# Fitting a Minibinder to Serine Acetyltransferase

The surface in question is a mostly helical patch of bacterial serine acetyltransferase, rich in leucine and valine and bordered by short stretches of loop.

Target sequence: MFENVREDIARGARWHDVPAVRRLFGESGVRAAAVVLSGPLQAVLLYRAQAWLRVHRVPLLPNICHRLTMLAAAVSIGDYANIGPGLLMAHGNVVIDGHVRIGPLCSISPFVTVGLNTGGPDPSLTGPTIGRNVFIGTGAKVLGPITIGDNARIGANAVVMTDIPANCTAVGVPARVLEHDGPLGPAKGPGRQ

The binder has 66 residues and two helices, and starts as: SEAMIKYFDDFLDFFEALAEIDSFLKKLKSGKPSKKEREEGQAKYDEFTAKLFALMASLEAYKAAQ

In silico complex, binder last:
Amino acid sequence: MFENVREDIARGARWHDVPAVRRLFGESGVRAAAVVLSGPLQAVLLYRAQAWLRVHRVPLLPNICHRLTMLAAAVSIGDYANIGPGLLMAHGNVVIDGHVRIGPLCSISPFVTVGLNTGGPDPSLTGPTIGRNVFIGTGAKVLGPITIGDNARIGANAVVMTDIPANCTAVGVPARVLEHDGPLGPAKGPGRQ
Amino acid sequence: SEAMIKYFDDFLDFFEALAEIDSFLKKLKSGKPSKKEREEGQAKYDEFTAKLFALMASLEAYKAAQ
């Protein structure tokens, strides 16, 4: 728990860095100010408490923590989500639901849904598996039992229902991987079948 | 405002109480906890629960005051 909380605060503090606070009170002052002033950071930390209580099988109290994330920043993170350290939400209004895995150092913009592919024929509660250092743009939907590779970037309002390779950018509805992801462009060129 | 200050104080108090339970659980020896260990654990759990409800109340009051 402490490692996840420490990294969450460190990333949130960089978002809320105030030069005057840093000059007067240093790094510790900036971190304290971020915790006090950031609803989205408070929601991340309340999720950490929710997850801790769920792992220790404490009844009812995880549900109260879940309500607190909704009150703090309009964030709803279900009990079956497993999120690595350093989650950054610059604003709230995020839904994460189902059996979702999110790696460390991910950034989630507002109005994002990470969850199940509703209306599909599969009754599974399996949701996305998201790697480390993934950026999910505002309004994006990442849905179903798909894999998002490390360092991927998901464009604003993209609807992602298929796997996205590592180090790639995906955009659009339905989302498509941009052909120029990488130093030399797509390895497979026009002859790919 | 007083509502905002109360909420932020309760937020910090809640995480302090959670950290104390986490530290207590890490110090427990394997096997069956003693009577003294069970009583101490219950007291920390009761304080944590009280801080959580206080935080819930103060956040609701802060949101209502905005």

All structures and shifts in binding here come from computation, not experiment. Each design adds one mutation to the parent sequence, meaning the best so far.

## 1. Position 26

The starting binder has no reliable placement on the target, so its K26 has no assignable partners. What does K to I at position 26, in the first helix, do?

Prediction: The modelled interaction gets weaker. The placement remains uncertain, so contacts cannot explain why.

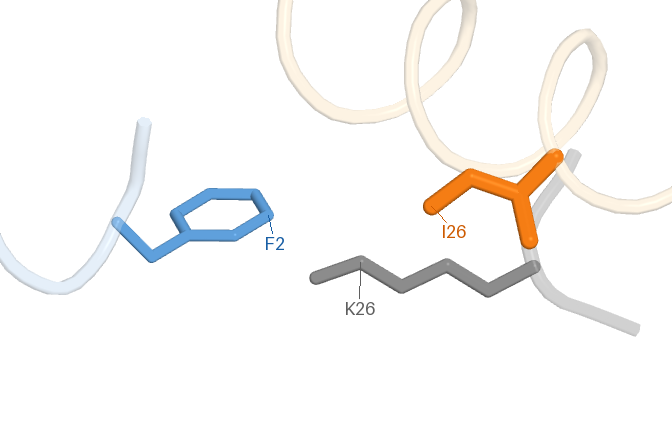
K to I at position 26 with target F2, showing the old side chain in gray, the new in orange and the target in blue. The close-ups each come from a single predicted structure, whose polar contacts are dashed; the text counts only contacts that most of the models share.

## 2. Position 21

Binder I21, also in the first helix, likewise has no defined partners. Does I to L at position 21 matter?

Prediction: The modelled interaction becomes much stronger, and this design is now the parent sequence. The binder takes a definite position, with L21 against target W52. Leucine branches farther from the backbone than isoleucine, which probably suits both the helix and the broad tryptophan ring.

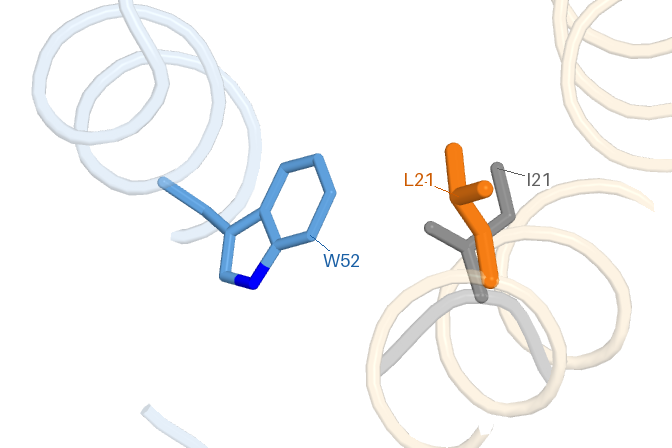
I to L at position 21, with target W52.

## 3. Position 49

In the second helix, binder T49 only grazes target L61. What follows from T to I at position 49?

Prediction: The modelled interaction weakens sharply, and the binder loses its defined placement. Extra hydrophobic surface near a leucine seems reasonable, and the contacts leave this result unexplained.

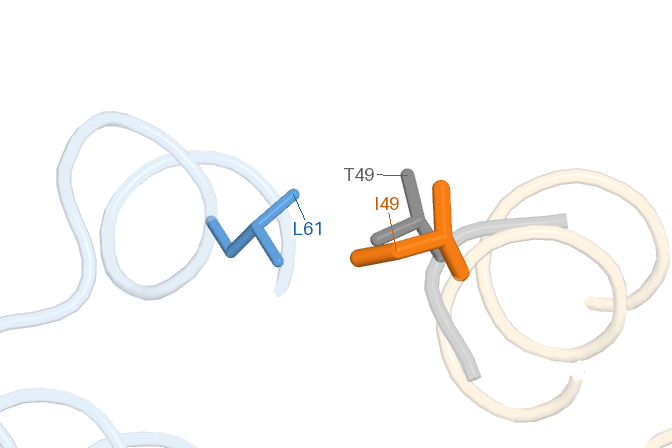
T to I at position 49, with target L61.

## 4. Position 15

Binder F15 rests on target L45, L46 and A49. How does F to I at position 15 fare?

Prediction: The modelled interaction is far weaker, with no dependable arrangement of the two chains. Isoleucine is hydrophobic too, but probably cannot span the area the ring covers.

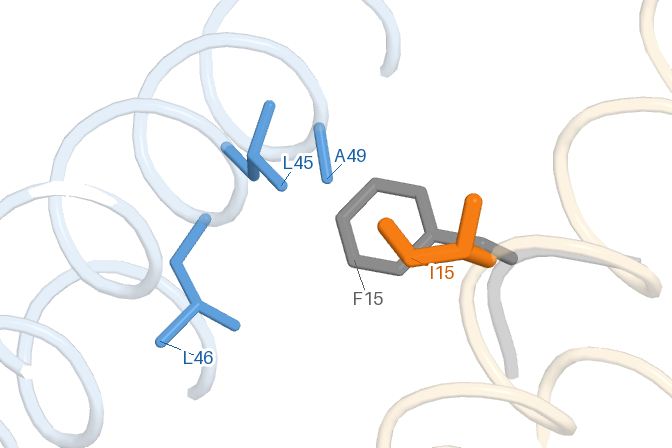
F to I at position 15, with target L45, L46 and A49.

## 5. Position 60

Late in the second helix, binder E60 lies against target L71. What happens with E to L at position 60?

Prediction: A much stronger modelled interaction makes this the parent sequence. Binder L60 still meets target L71, whose backbone now accepts a hydrogen bond from binder K63. The gain plausibly comes from replacing a charge beside a nonpolar side chain.

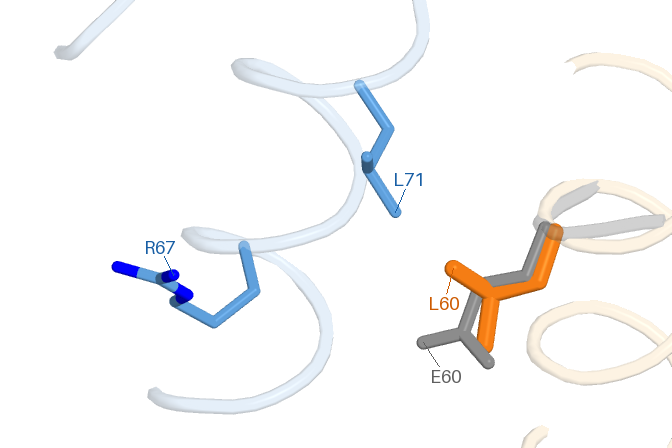
E to L at position 60, with target R67 and L71.

## 6. Position 55

Binder L55 touches target L68. What is the effect of L to Q at position 55?

Prediction: The modelled interaction gets much weaker, and the binder's placement becomes uncertain. Glutamine's amide likely pays a price for leaving water, since leucine offers it no hydrogen bond in return.

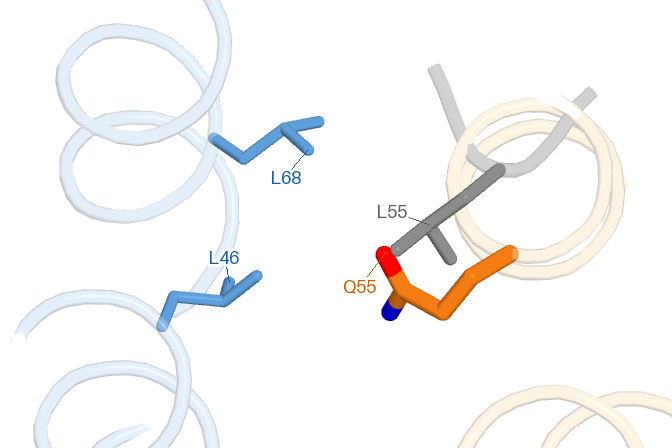
L to Q at position 55, with target L46 and L68.

## 7. Position 48

From the second helix, binder F48 reaches target L53 and L61. Where does F to Q at position 48 lead?

Prediction: The modelled interaction weakens. Q48 finds no lasting partner, binder Y45 leaves target V58 and L61, and binder L52 leaves target I64. Binder F53 and M56 now meet target L61, suggesting that the helix shifts without a nonpolar residue here.

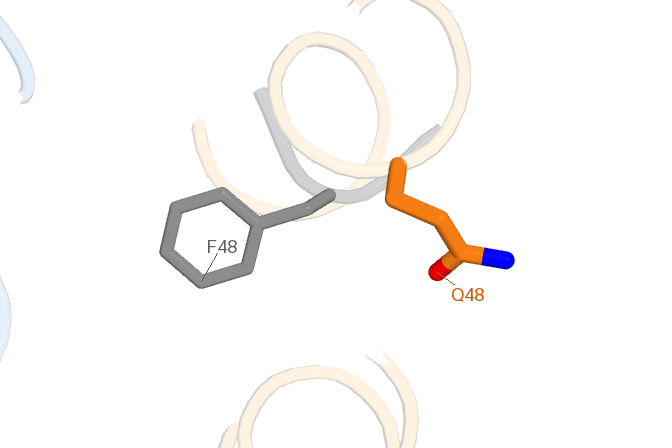
F to Q at position 48, with the old binder overlaid on the new pose and no target residue near enough to draw.

## 8. Position 56

Binder M56 leans on target L68. Does M to L at position 56 change anything?

Prediction: The modelled interaction stays about the same, so the parent sequence keeps methionine. L56 touches target I64 as well as L68, but binder K63 loses its hydrogen bond. Gains and losses may cancel.

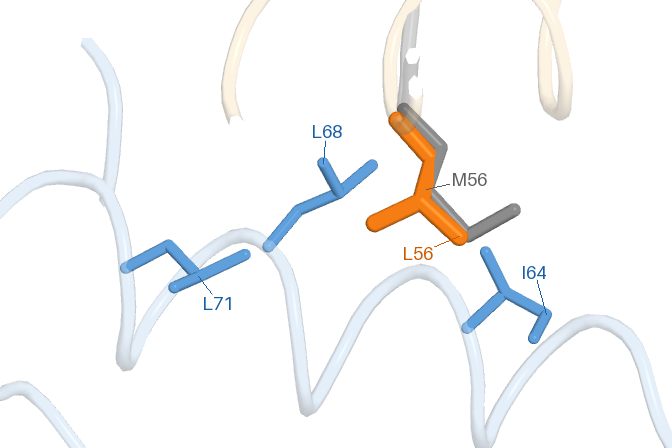
M to L at position 56, with target I64, L68 and L71.

## 9. Position 52

Binder L52 sits among target L61, I64 and C65. What comes of L to K at position 52?

Prediction: The modelled interaction is greatly weakened, and no convincing complex forms. Lysine would probably bury a positive charge among side chains that cannot offset it.

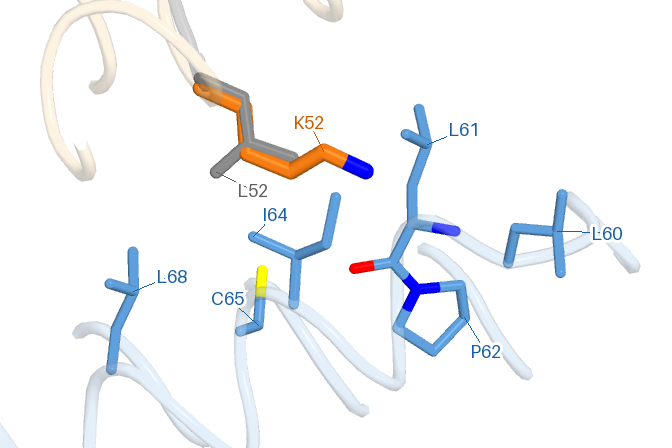
L to K at position 52, overlaid on the parent's pose, with target residues including L61, I64 and C65.

## 10. Position 18

In the first helix, binder L18 contacts target M1, A49 and W52. How does the interface respond to L to I at position 18?

Prediction: The modelled interaction becomes far weaker. I18 keeps the same partners, so these do not explain the drop. Branching next to the backbone may strain the helix or worsen the fit.

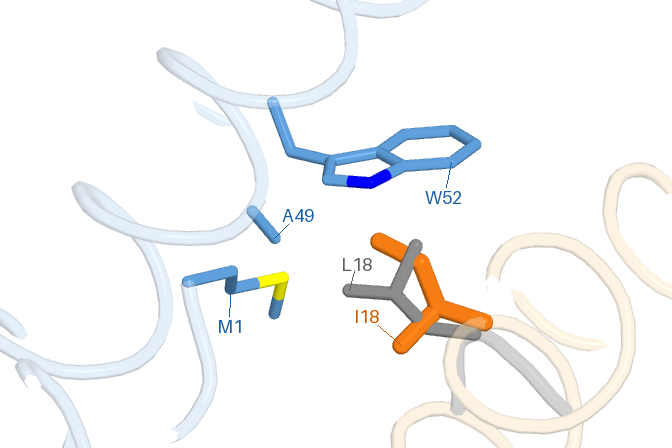
L to I at position 18, with target M1, A49 and W52.

## 11. Position 52

The parent sequence still has L52 against target L61, I64 and C65. What about L to I at position 52?

Prediction: A weaker modelled interaction results. I52 retains target I64 but trades L61 and C65 for L68, which suggests that shape matters here alongside hydrophobicity.

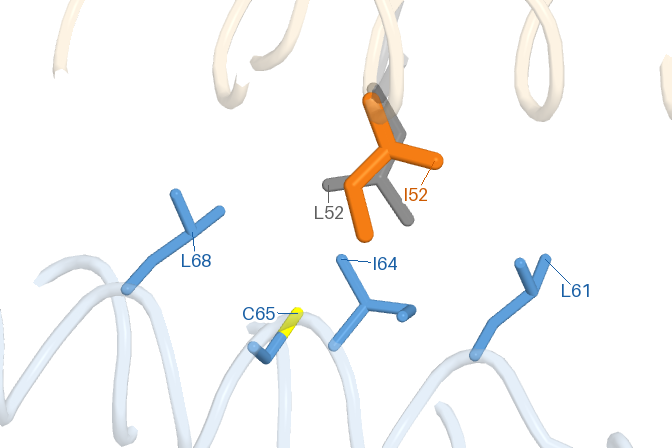
L to I at position 52, with target L61, I64, C65 and L68.

## 12. Position 22

Binder D22 touches target F2 and W52, forming a hydrogen bond with the latter. What does D to Q at position 22 bring?

Prediction: The modelled interaction gets much weaker, leaving the binder without a reliable position. Aspartate's short, charged side chain may meet the tryptophan NH in a way that longer, neutral glutamine cannot.

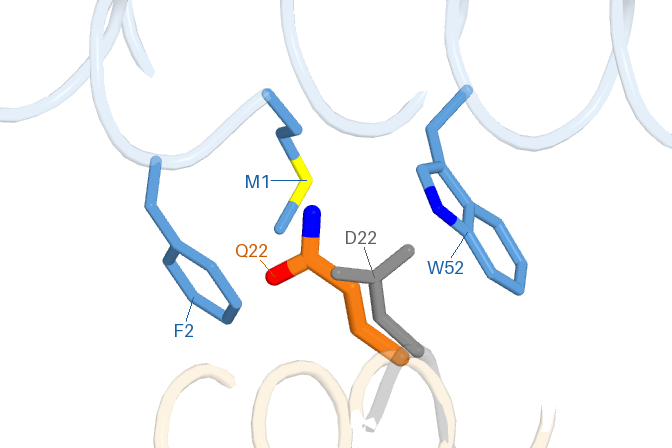
D to Q at position 22, overlaid on the parent's pose, with target M1, F2 and W52.

## 13. Position 11

Binder F11 nestles against target V35, Q42, L45 and L46. How does F to D at position 11 turn out?

Prediction: The modelled interaction weakens steeply, and the complex is no longer well defined. Aspartate removes a large ring and adds a charge, both probably costly on this mostly nonpolar patch.

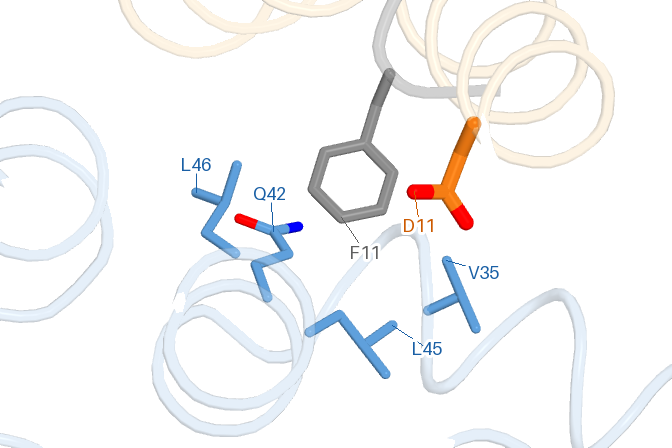
F to D at position 11, with target V35, Q42, L45 and L46.

## 14. Position 19

Binder A19 touches target F2. What results from A to F at position 19?

Prediction: The modelled interaction is essentially unchanged, and alanine stays. F19 reaches target M1, F2 and V5, while binder D22 loses touch with F2. The larger ring may gain about as much as it displaces.

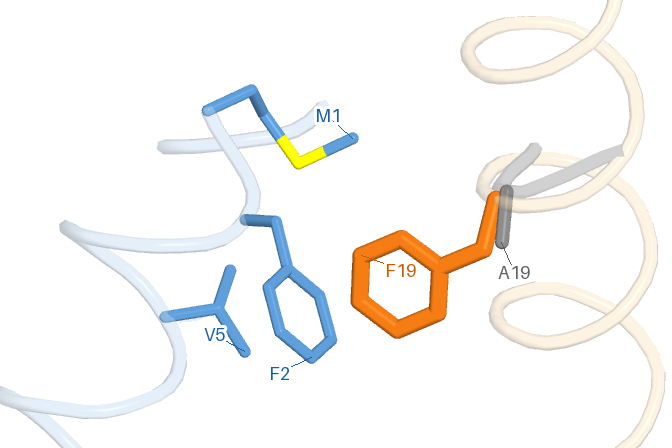
A to F at position 19, with target M1, F2 and V5.

## 15. Position 52

Binder L52 continues to face target L61, I64 and C65. How does L to M at position 52 compare?

Prediction: The modelled interaction holds roughly level, and leucine remains. M52 keeps target L61 and I64, though not C65. Flexible, uncharged methionine probably imitates leucine better than isoleucine or lysine does.

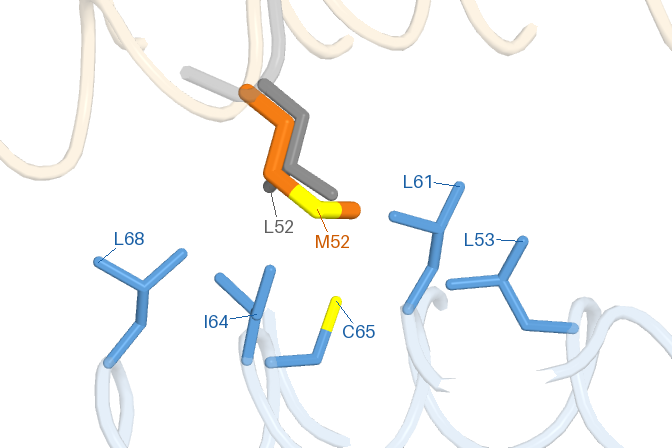
L to M at position 52, with target L53, L61, I64, C65 and L68.

## 16. Position 48

Binder F48 still lies on target L53 and L61. What happens with F to L at position 48?

Prediction: The modelled interaction gets stronger, and the mutation is kept. L48 touches only target L61, while binder T49 settles against L61 and binder F8 gains target V35. A smaller side chain that stays nonpolar, unlike glutamine, may let both helices seat better.

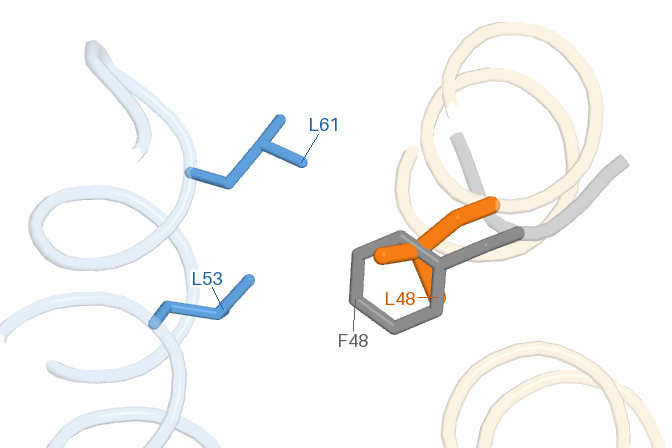
F to L at position 48, with target L53 and L61.

## What the target favors

The best design carries leucine mutations at positions 21, 48 and 60. Its complex is confidently predicted, and its modelled interaction is far stronger than the starting binder's.

Final sequence: SEAMIKYFDDFLDFFEALAELDSFLKKLKSGKPSKKEREEGQAKYDELTAKLFALMASLLAYKAAQ

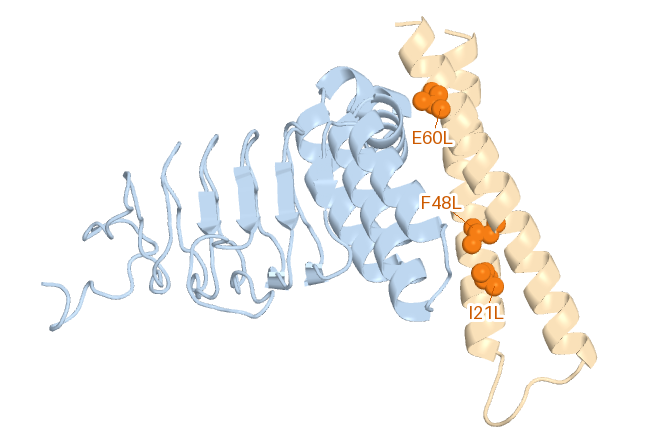
The final complex, with the target pale blue, the binder pale orange and the mutated side chains as orange spheres.

The predictions favor two helices presenting a largely nonpolar face. On the first, binder F11 and F15 lay their rings over target L45 and L46, while binder L18, L21 and the hydrogen-bonding D22 gather around target W52. On the second, leucines at 48, 52, 55 and 60 follow the target's hydrophobic strip from L61 to L71. Methionine at binder position 52, leucine at 56 and phenylalanine at 19 are tolerated without clear gain.

The predictions argue against charge at binder positions 11 and 52, glutamine at 22, 48 and 55, and isoleucine at 15, 18, 21, 26, 49 and 52. Along the nonpolar face, they favor side chains that match the target in shape as well as hydrophobicity.